Nanobody mutations against a Bacillota BSD domain-containing protein

The starting design was a 122-residue nanobody (VHH) that rested all three CDR loops against a largely helical surface of its target, a BSD domain-containing protein from Bacillota. The binding outcomes and structures described here all came from computation, and none was measured. Residues are numbered sequentially along each chain, without an antibody numbering scheme.

Target sequence: MRREFEINGCIEVPMELSEDEFWDKFIDFVESNNWYFGGGIREIIDGFYINDDGTKGENCLDEDFRILILKNQRDKALELYMGIINNDLNEAEIYIENLSKSM

Starting nanobody: DVQLVESGGGSVQAGGSLRLSCAASGRTVLIKEMAWFRQAPGKEREFVVAIDRLRDTTSYADSVKGRFTISVDNAKDTVYLQMNSLKPEDTAVYYCAAREYLNLGAGRYDYWGLGTQVTVSS

The predicted pose of the binder on its target:
Amino acid sequence: MRREFEINGCIEVPMELSEDEFWDKFIDFVESNNWYFGGGIREIIDGFYINDDGTKGENCLDEDFRILILKNQRDKALELYMGIINNDLNEAEIYIENLSKSM
Amino acid sequence: DVQLVESGGGSVQAGGSLRLSCAASGRTVLIKEMAWFRQAPGKEREFVVAIDRLRDTTSYADSVKGRFTISVDNAKDTVYLQMNSLKPEDTAVYYCAAREYLNLGAGRYDYWGLGTQVTVSS
């Protein structure tokens, strides 16, 4: 019998703690308990995933916005954008329109 | 700026079932996750179950897995907790909680309901 826990979430750390330093600490913790971890790590800076070359990648909330658009809840998608990313309706409308085109 | 109102609590015999509801009102679009906690007299409040509202991913405390099921109706901003095979040790005040998108701390919740009593008799 095999017990596993799936962890869904993010850990906020001081900006001076690098991904490598965090990963080393995390793996040391897992291995010191004789546990096994299979998976990866992704860096998020100011709500954006960070590409391998250090540039900003996609918004980490794009999927939640896609779900709202698919459920025909564009007004809620706009409200969410303005509440958590930037309180600017024109910017929100551009983002939602561009995201809709990519679906 | 969200309010949570639980309902559906009551008394039931061991082995029975109850269904709790938690209706959210206010600026609910900002809510990422909703959860149920419970507190028995003289004990610390304990986690029961959580659900990510849009993605429908769930996590359950070991003590309730297989007996309790959470679901969400986003049109009504309401989560439900179906409690089956109830035991006397499930007796507690059950609290609804909600976490906003901007609250990144796992296990930290921004809004709490006043709770609803569940009593399971032998």

In CDR1, R27 formed a salt bridge with target E79, V29 lay against target K76, E79 and L80, L30 covered target G83, and K32 paired with target D64. In CDR2, L54 packed against target D64, I67 and L68, while R55 touched target E63 and formed a salt bridge with D64. The binder's D52 sat near that same acid, like charge beside like. In CDR3, Y101 contacted target L61, L80 and I84 and both packed against and hydrogen-bonded to D64, and L102 leaned on target I84.

Each mutant was made from, and compared with, the working design, meaning the best nanobody up to that point.

L30->K gave a poorer predicted binder. The leucine had covered target G83, where the lack of a side chain leaves room for close nonpolar packing. A charged lysine may have suited that spot less well in this setting, but the mutant had no reliable pose to inspect.

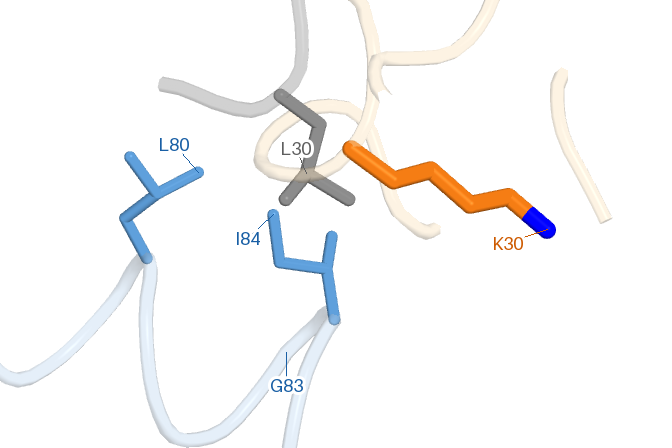
L30->K with target L80, G83 and I84; close-ups show old side chains in gray, new ones in orange and target residues in blue. The close-ups each come from a single predicted structure, whose polar contacts are dashed; the text follows the consensus of the predictions, so the two can differ.

V29->L with K32->Y was predicted to diminish binding greatly. The pair altered the side chain lying against target K76, E79 and L80 and removed the positive charge that met target D64. No dependable pose emerged, and either mutation could have been responsible.

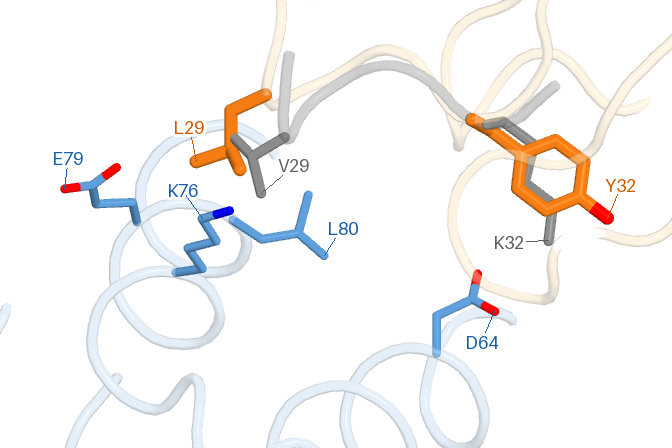
V29->L and K32->Y with target D64, K76, E79 and L80.

The mutant carrying R55->G and Y101->R underperformed badly in silico and could not be placed with confidence. Glycine gave up the salt bridge to target D64. Arginine might in principle have paired with that acid, but it also brought charge to where an aromatic ring had met target L61, L80 and I84.

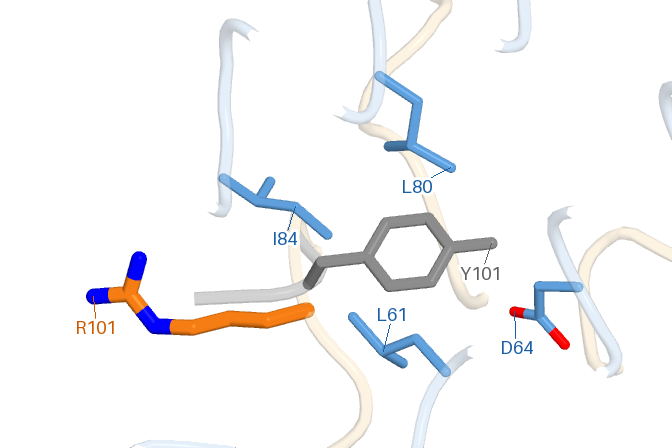
Y101->R, laid onto the earlier design's pose, with target L61, D64, L80 and I84.

With L54->Q and Y101->W, predicted binding was much weaker. Glutamine put a polar amide where leucine had packed on target I67 and L68, and tryptophan was bulkier than tyrosine and lacked its hydroxyl. Both were plausible liabilities, though the binding geometry was left unresolved.

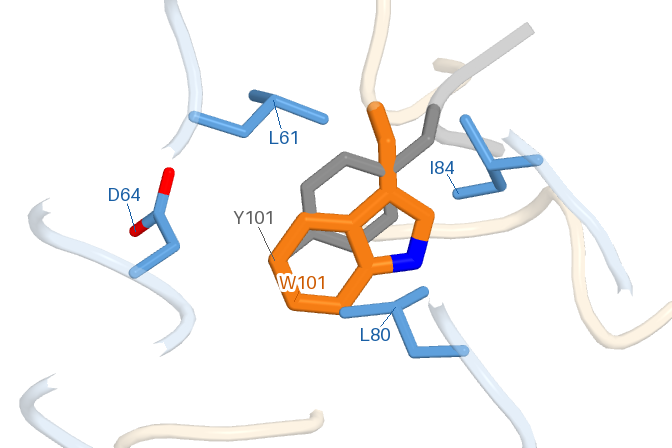
Y101->W with target L61, D64, L80 and I84.

V29->T with L104->Y left predicted binding about level. Threonine, close to valine in shape, kept the packing on target K76, E79 and L80 and added a hydrogen bond to E79. Tyrosine settled against target C10 and E12, which leucine had only grazed. Possibly offsetting these gains, binder R27 lost its salt bridge and L102 left target I84. The mutations were not kept.

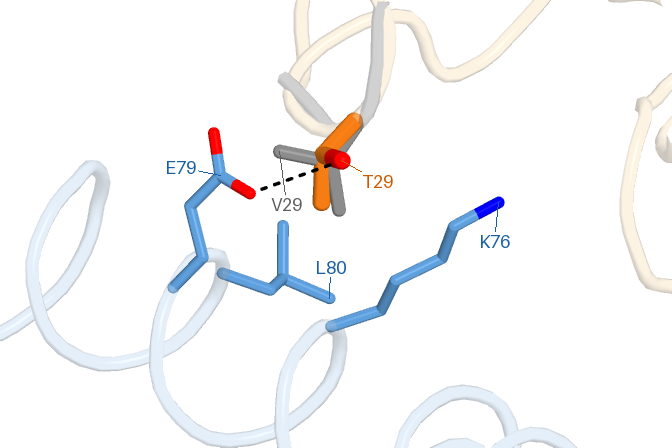
V29->T with target K76, E79 and L80.

I31->V with K32->Y was disfavored by the calculation, which found no trustworthy pose. I31 had made no lasting contact with the target, so losing the lysine's salt bridge to target D64 was the likelier cause. An effect of valine on the loop's shape could not be excluded.

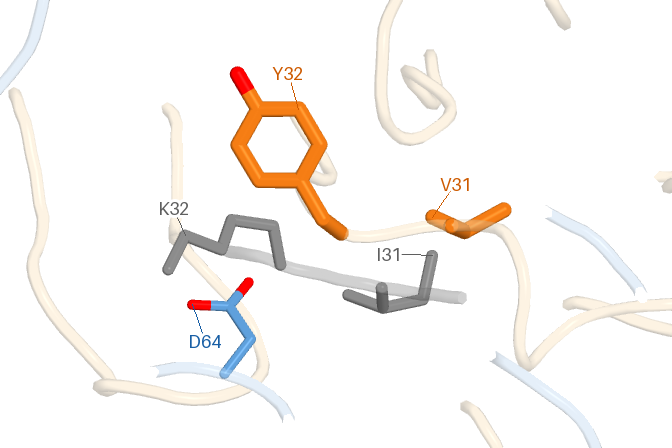
K32->Y and I31->V with target D64.

Y101->E alone was predicted to diminish binding. The mutant's placement was uncertain, but the chemistry suggested a mismatch: a carboxylate had replaced a ring that lay among target L61, L80 and I84, and it would tend to repel target D64, the tyrosine's hydrogen-bond partner.

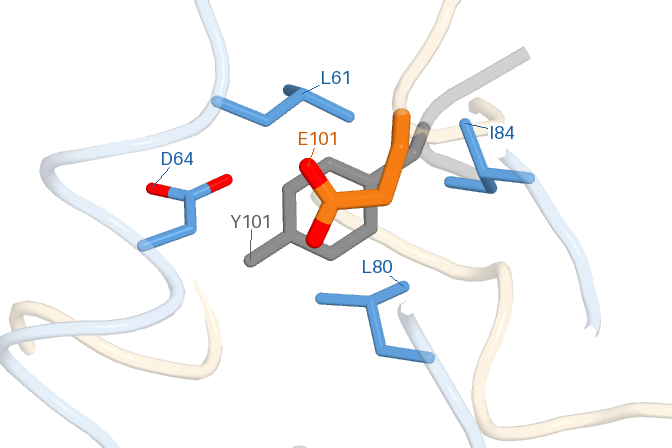
Y101->E with target L61, D64, L80 and I84.

V29->F underperformed in silico, again without a settled pose. Valine had fitted against target K76, E79 and L80, and the similarly sized threonine had held those contacts. A phenyl ring was probably too large for the space.

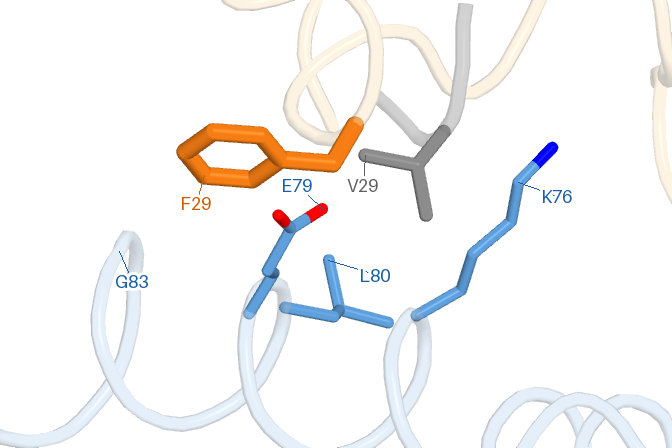
V29->F with target K76, E79, L80 and G83.

Combining V29->R and L102->K produced a far poorer predicted binder with no credible pose. Both mutations replaced nonpolar packing with long, positive side chains. Arginine could have been attracted to target E79 but repelled by target K76, and lysine was an unlikely partner for target I84.

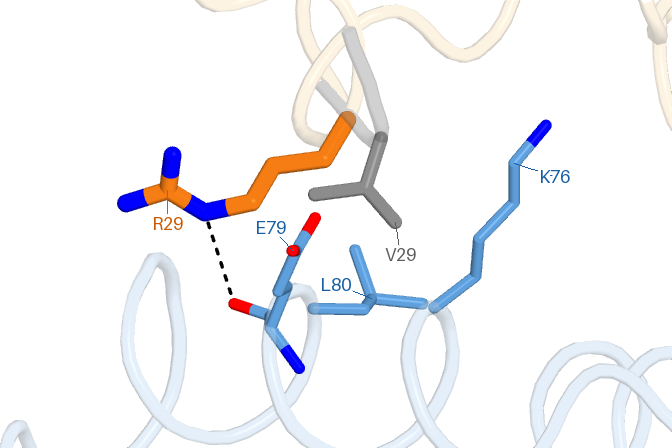
V29->R with target K76, E79 and L80.

Predicted binding was weaker for R55->L with L102->Y. Leucine could not reproduce the arginine's salt bridge in the acidic patch of target E63 and D64, while tyrosine brought a ring and a polar hydroxyl to the position beside target I84. The model did not dock the mutant convincingly, and the two effects could not be separated.

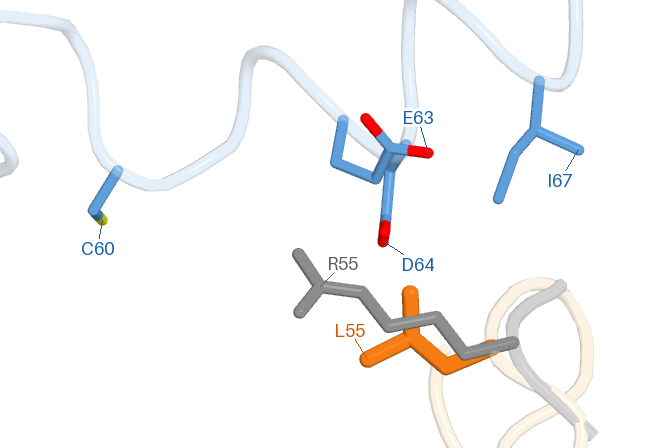
R55->L, laid onto the earlier design's pose, with target C60, E63, D64 and I67.

L102->I with L104->F made little difference to predicted binding. Isoleucine packed on target I84 as leucine had. Phenylalanine lay against target G9 and C10, replacing a glancing contact with C10 and E12. Both nonpolar replacements seemed tolerated, but the starting nanobody remained the working design.

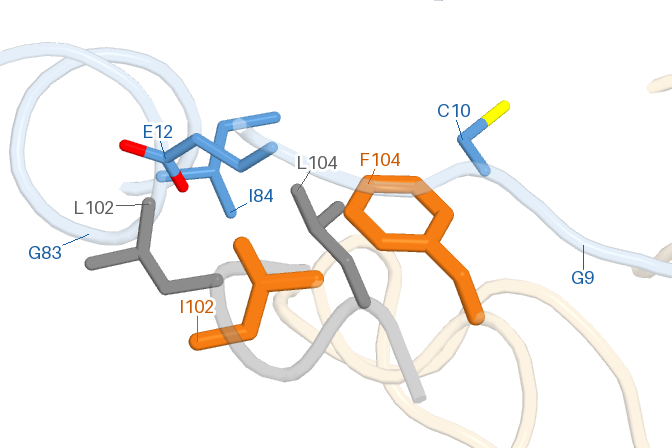
L104->F and L102->I with target G9, C10, E12, G83 and I84.

L30->K with R53->Y outperformed the working design in silico, and both mutations were carried forward. The nanobody shifted on the target. K30 now packed on target I84, and Y53 brushed target K71, whereas the arginine had had no steady partner. Target K71 also gained a backbone hydrogen bond with binder L54 and a salt bridge with binder D56, and L102 reached target L61. In exchange, the R27 and R55 salt bridges and the Y101 hydrogen bond were lost.

Because L30->K alone had been disfavored, R53->Y made the difference, at least alongside K30. Removing a positive charge near target K71 may have allowed the new pose.

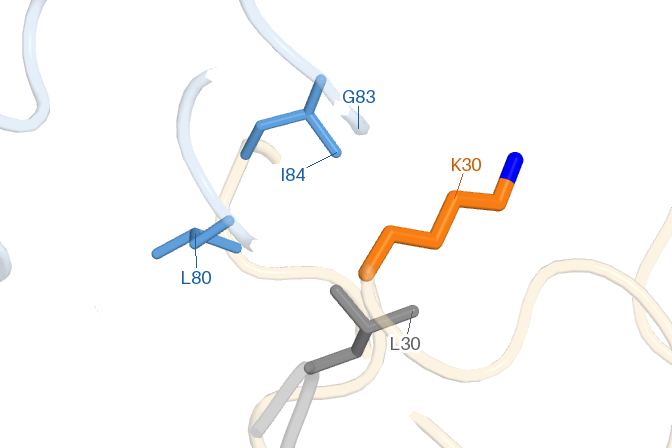
L30->K with target L80, G83 and I84.

G105->I was predicted to boost binding and joined the working design. Glycine had scarcely reached target C10, whereas isoleucine packed against both C10 and E12. This single mutation probably helped by laying a nonpolar side chain over a target loop that CDR3 had left mostly uncovered.

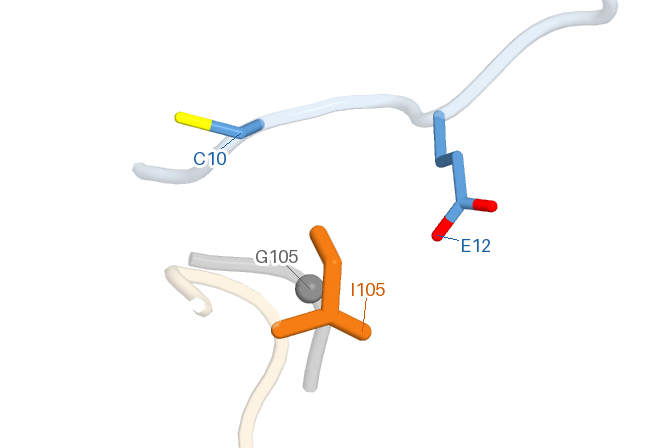
G105->I with target C10 and E12.

Y101->L was strongly disfavored by the calculation. The contacts did not explain this well: leucine kept the packing on target D64, L80 and I84 and added L61. Binder V29 and I105 gained contacts with target L80 and I11, respectively, and R55 regained its salt bridge, although L54 lost target I67. The site may have depended on the particular size and flat shape of tyrosine.

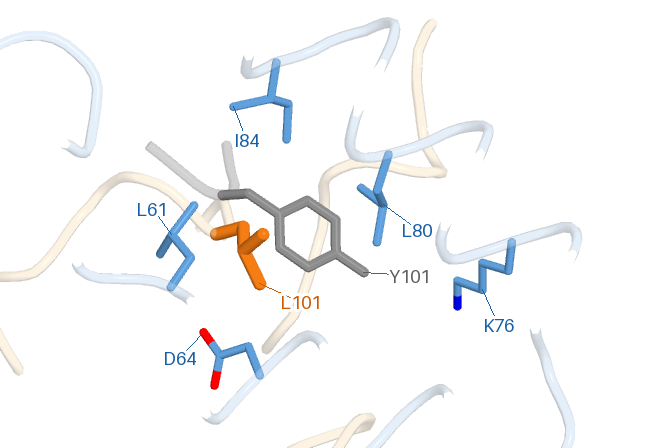
Y101->L with target L61, D64, K76, L80 and I84.

After R27->T, predicted binding was essentially unchanged. In the shifted pose, arginine had hydrogen-bonded to the backbone of target G83, and the shorter threonine made no steady contact. That bond apparently contributed little. The working design kept R27.

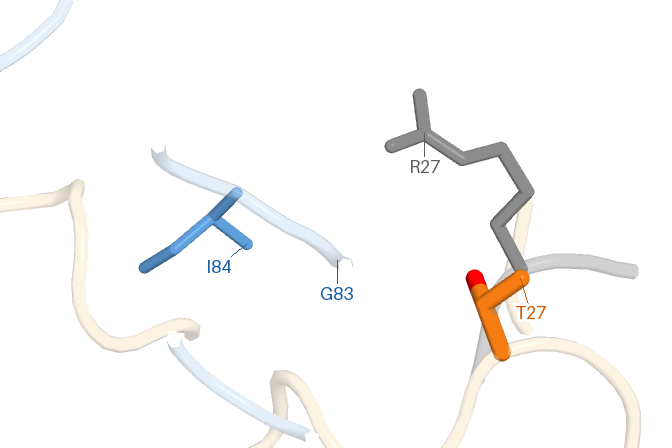
R27->T with target G83 and I84.

K32->Y with Y109->Q made a much poorer predicted binder whose position on the target was unclear. Y109 had no regular target contact, though it might have supported CDR3. K32 had still been paired with target D64. Every mutant containing Y32 had now underperformed, which pointed to that salt bridge, but each had also carried a second mutation.

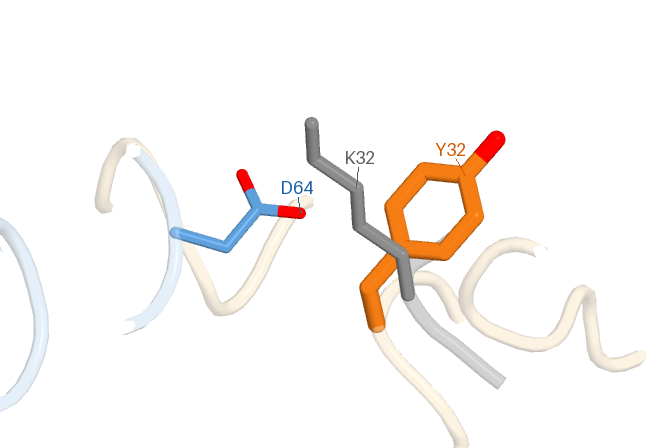
K32->Y with target D64.

For V29->L with D56->G, predicted binding was far weaker. Leucine touched target E79 just as valine had, while glycine gave up the salt bridge to target K71, and binder R55 paired again with target D64. Loss of the K71 pairing was the most visible explanation, but a more flexible CDR2 or a poor leucine fit could also have contributed.

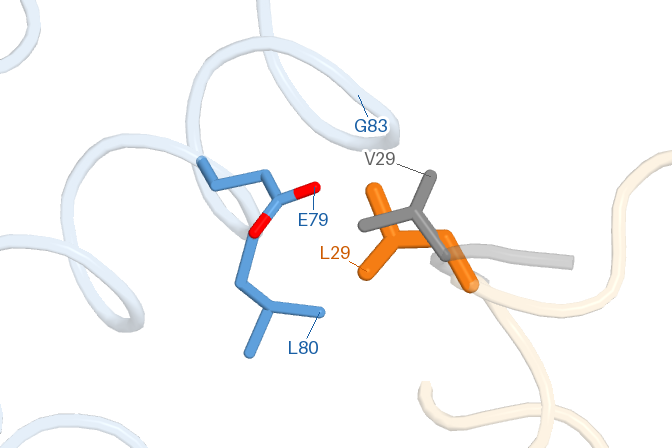
V29->L with target E79, L80 and G83.

The calculation favored V29->I with L102->F, and both entered the working design. Position 29 moved from target E79 to G83 and I84, a more nonpolar surface. Phenylalanine kept leucine's contacts with target L61 and I84 and extended to G47 and I85, while binder Y101 stopped packing on target D64. Broader hydrophobic coverage probably accounted for the gain, though neither mutation was tested alone.

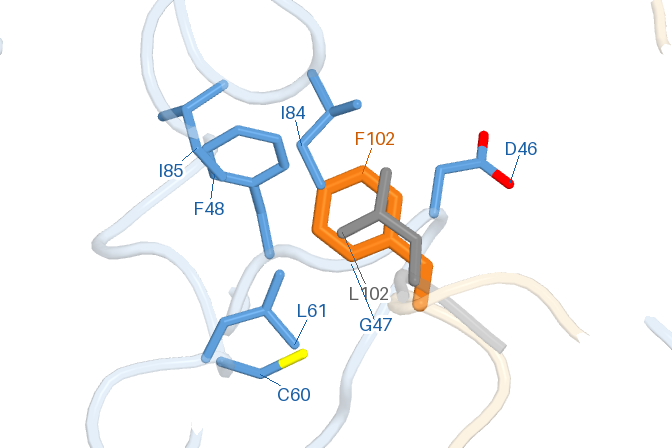
L102->F with target D46, G47, F48, C60, L61, I84 and I85.

L54->N with L104->Y underperformed by a wide margin in silico and yielded no reliable pose. Asparagine put a short polar group where leucine had packed on target D64, I67 and L68, echoing the earlier glutamine mutant. Y104 had been tolerated before, but L104 now lay against target C10 and C60, so tyrosine might no longer have fitted.

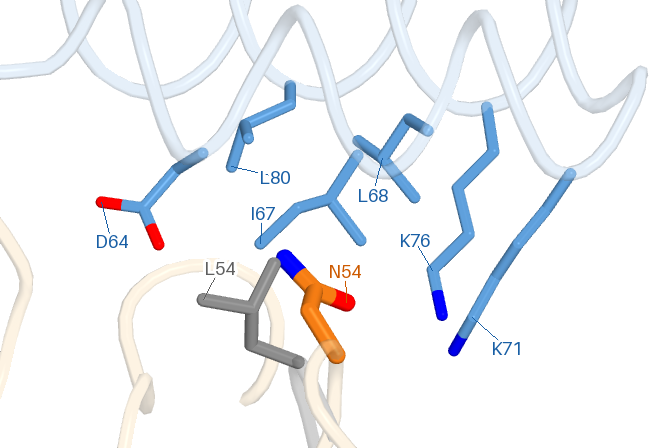
L54->N with target D64, I67, L68, K71, K76 and L80.

The best design overall carried V29->I, L30->K, R53->Y, L102->F and G105->I. It was a far better predicted binder than the start, with a confidently modelled interface.

Final nanobody: DVQLVESGGGSVQAGGSLRLSCAASGRTIKIKEMAWFRQAPGKEREFVVAIDYLRDTTSYADSVKGRFTISVDNAKDTVYLQMNSLKPEDTAVYYCAAREYFNLIAGRYDYWGLGTQVTVSS

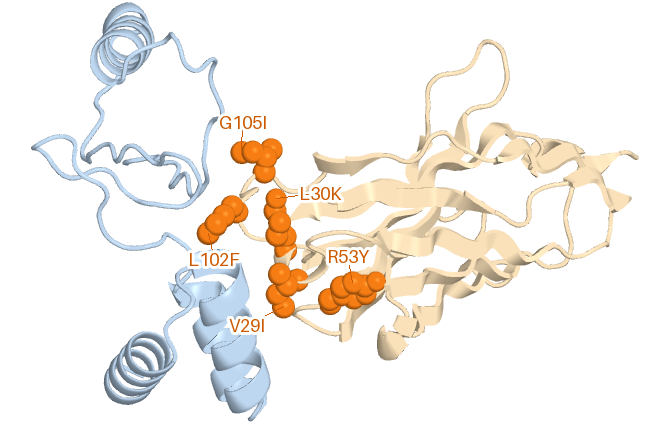
The final complex, with the target in pale blue, the binder in pale orange and side chains that differ from the start as orange spheres.

Taken together, the predictions favored hydrophobic coverage of target L61, L80, I84 and I85, supplied by binder Y101, F102 and I29. Tyrosine at 101 did better than every replacement tried. At 29, only the beta-branched valine, threonine and isoleucine appeared in designs that held level or improved. The calculations also favored leucine at 54 against target I67 and L68, and nonpolar cover for target C10, from I105 with L104 beside it.

Around this packing, the favored design matched charges: binder K32 with target D64, D56 with target K71, and R108 with target E12, the last never tested by mutation. Y53, favored together with K30, finished with a backbone hydrogen bond to target K76, while the contact made by R27 appeared dispensable.

The predictions argued against charge at 101, a bulky ring at 29 and, on the evidence of double mutants only, charge at 29 or 102, polar amides at 54 and loss of the K32 or D56 salt bridges. Extra contacts alone did not ensure stronger predicted binding.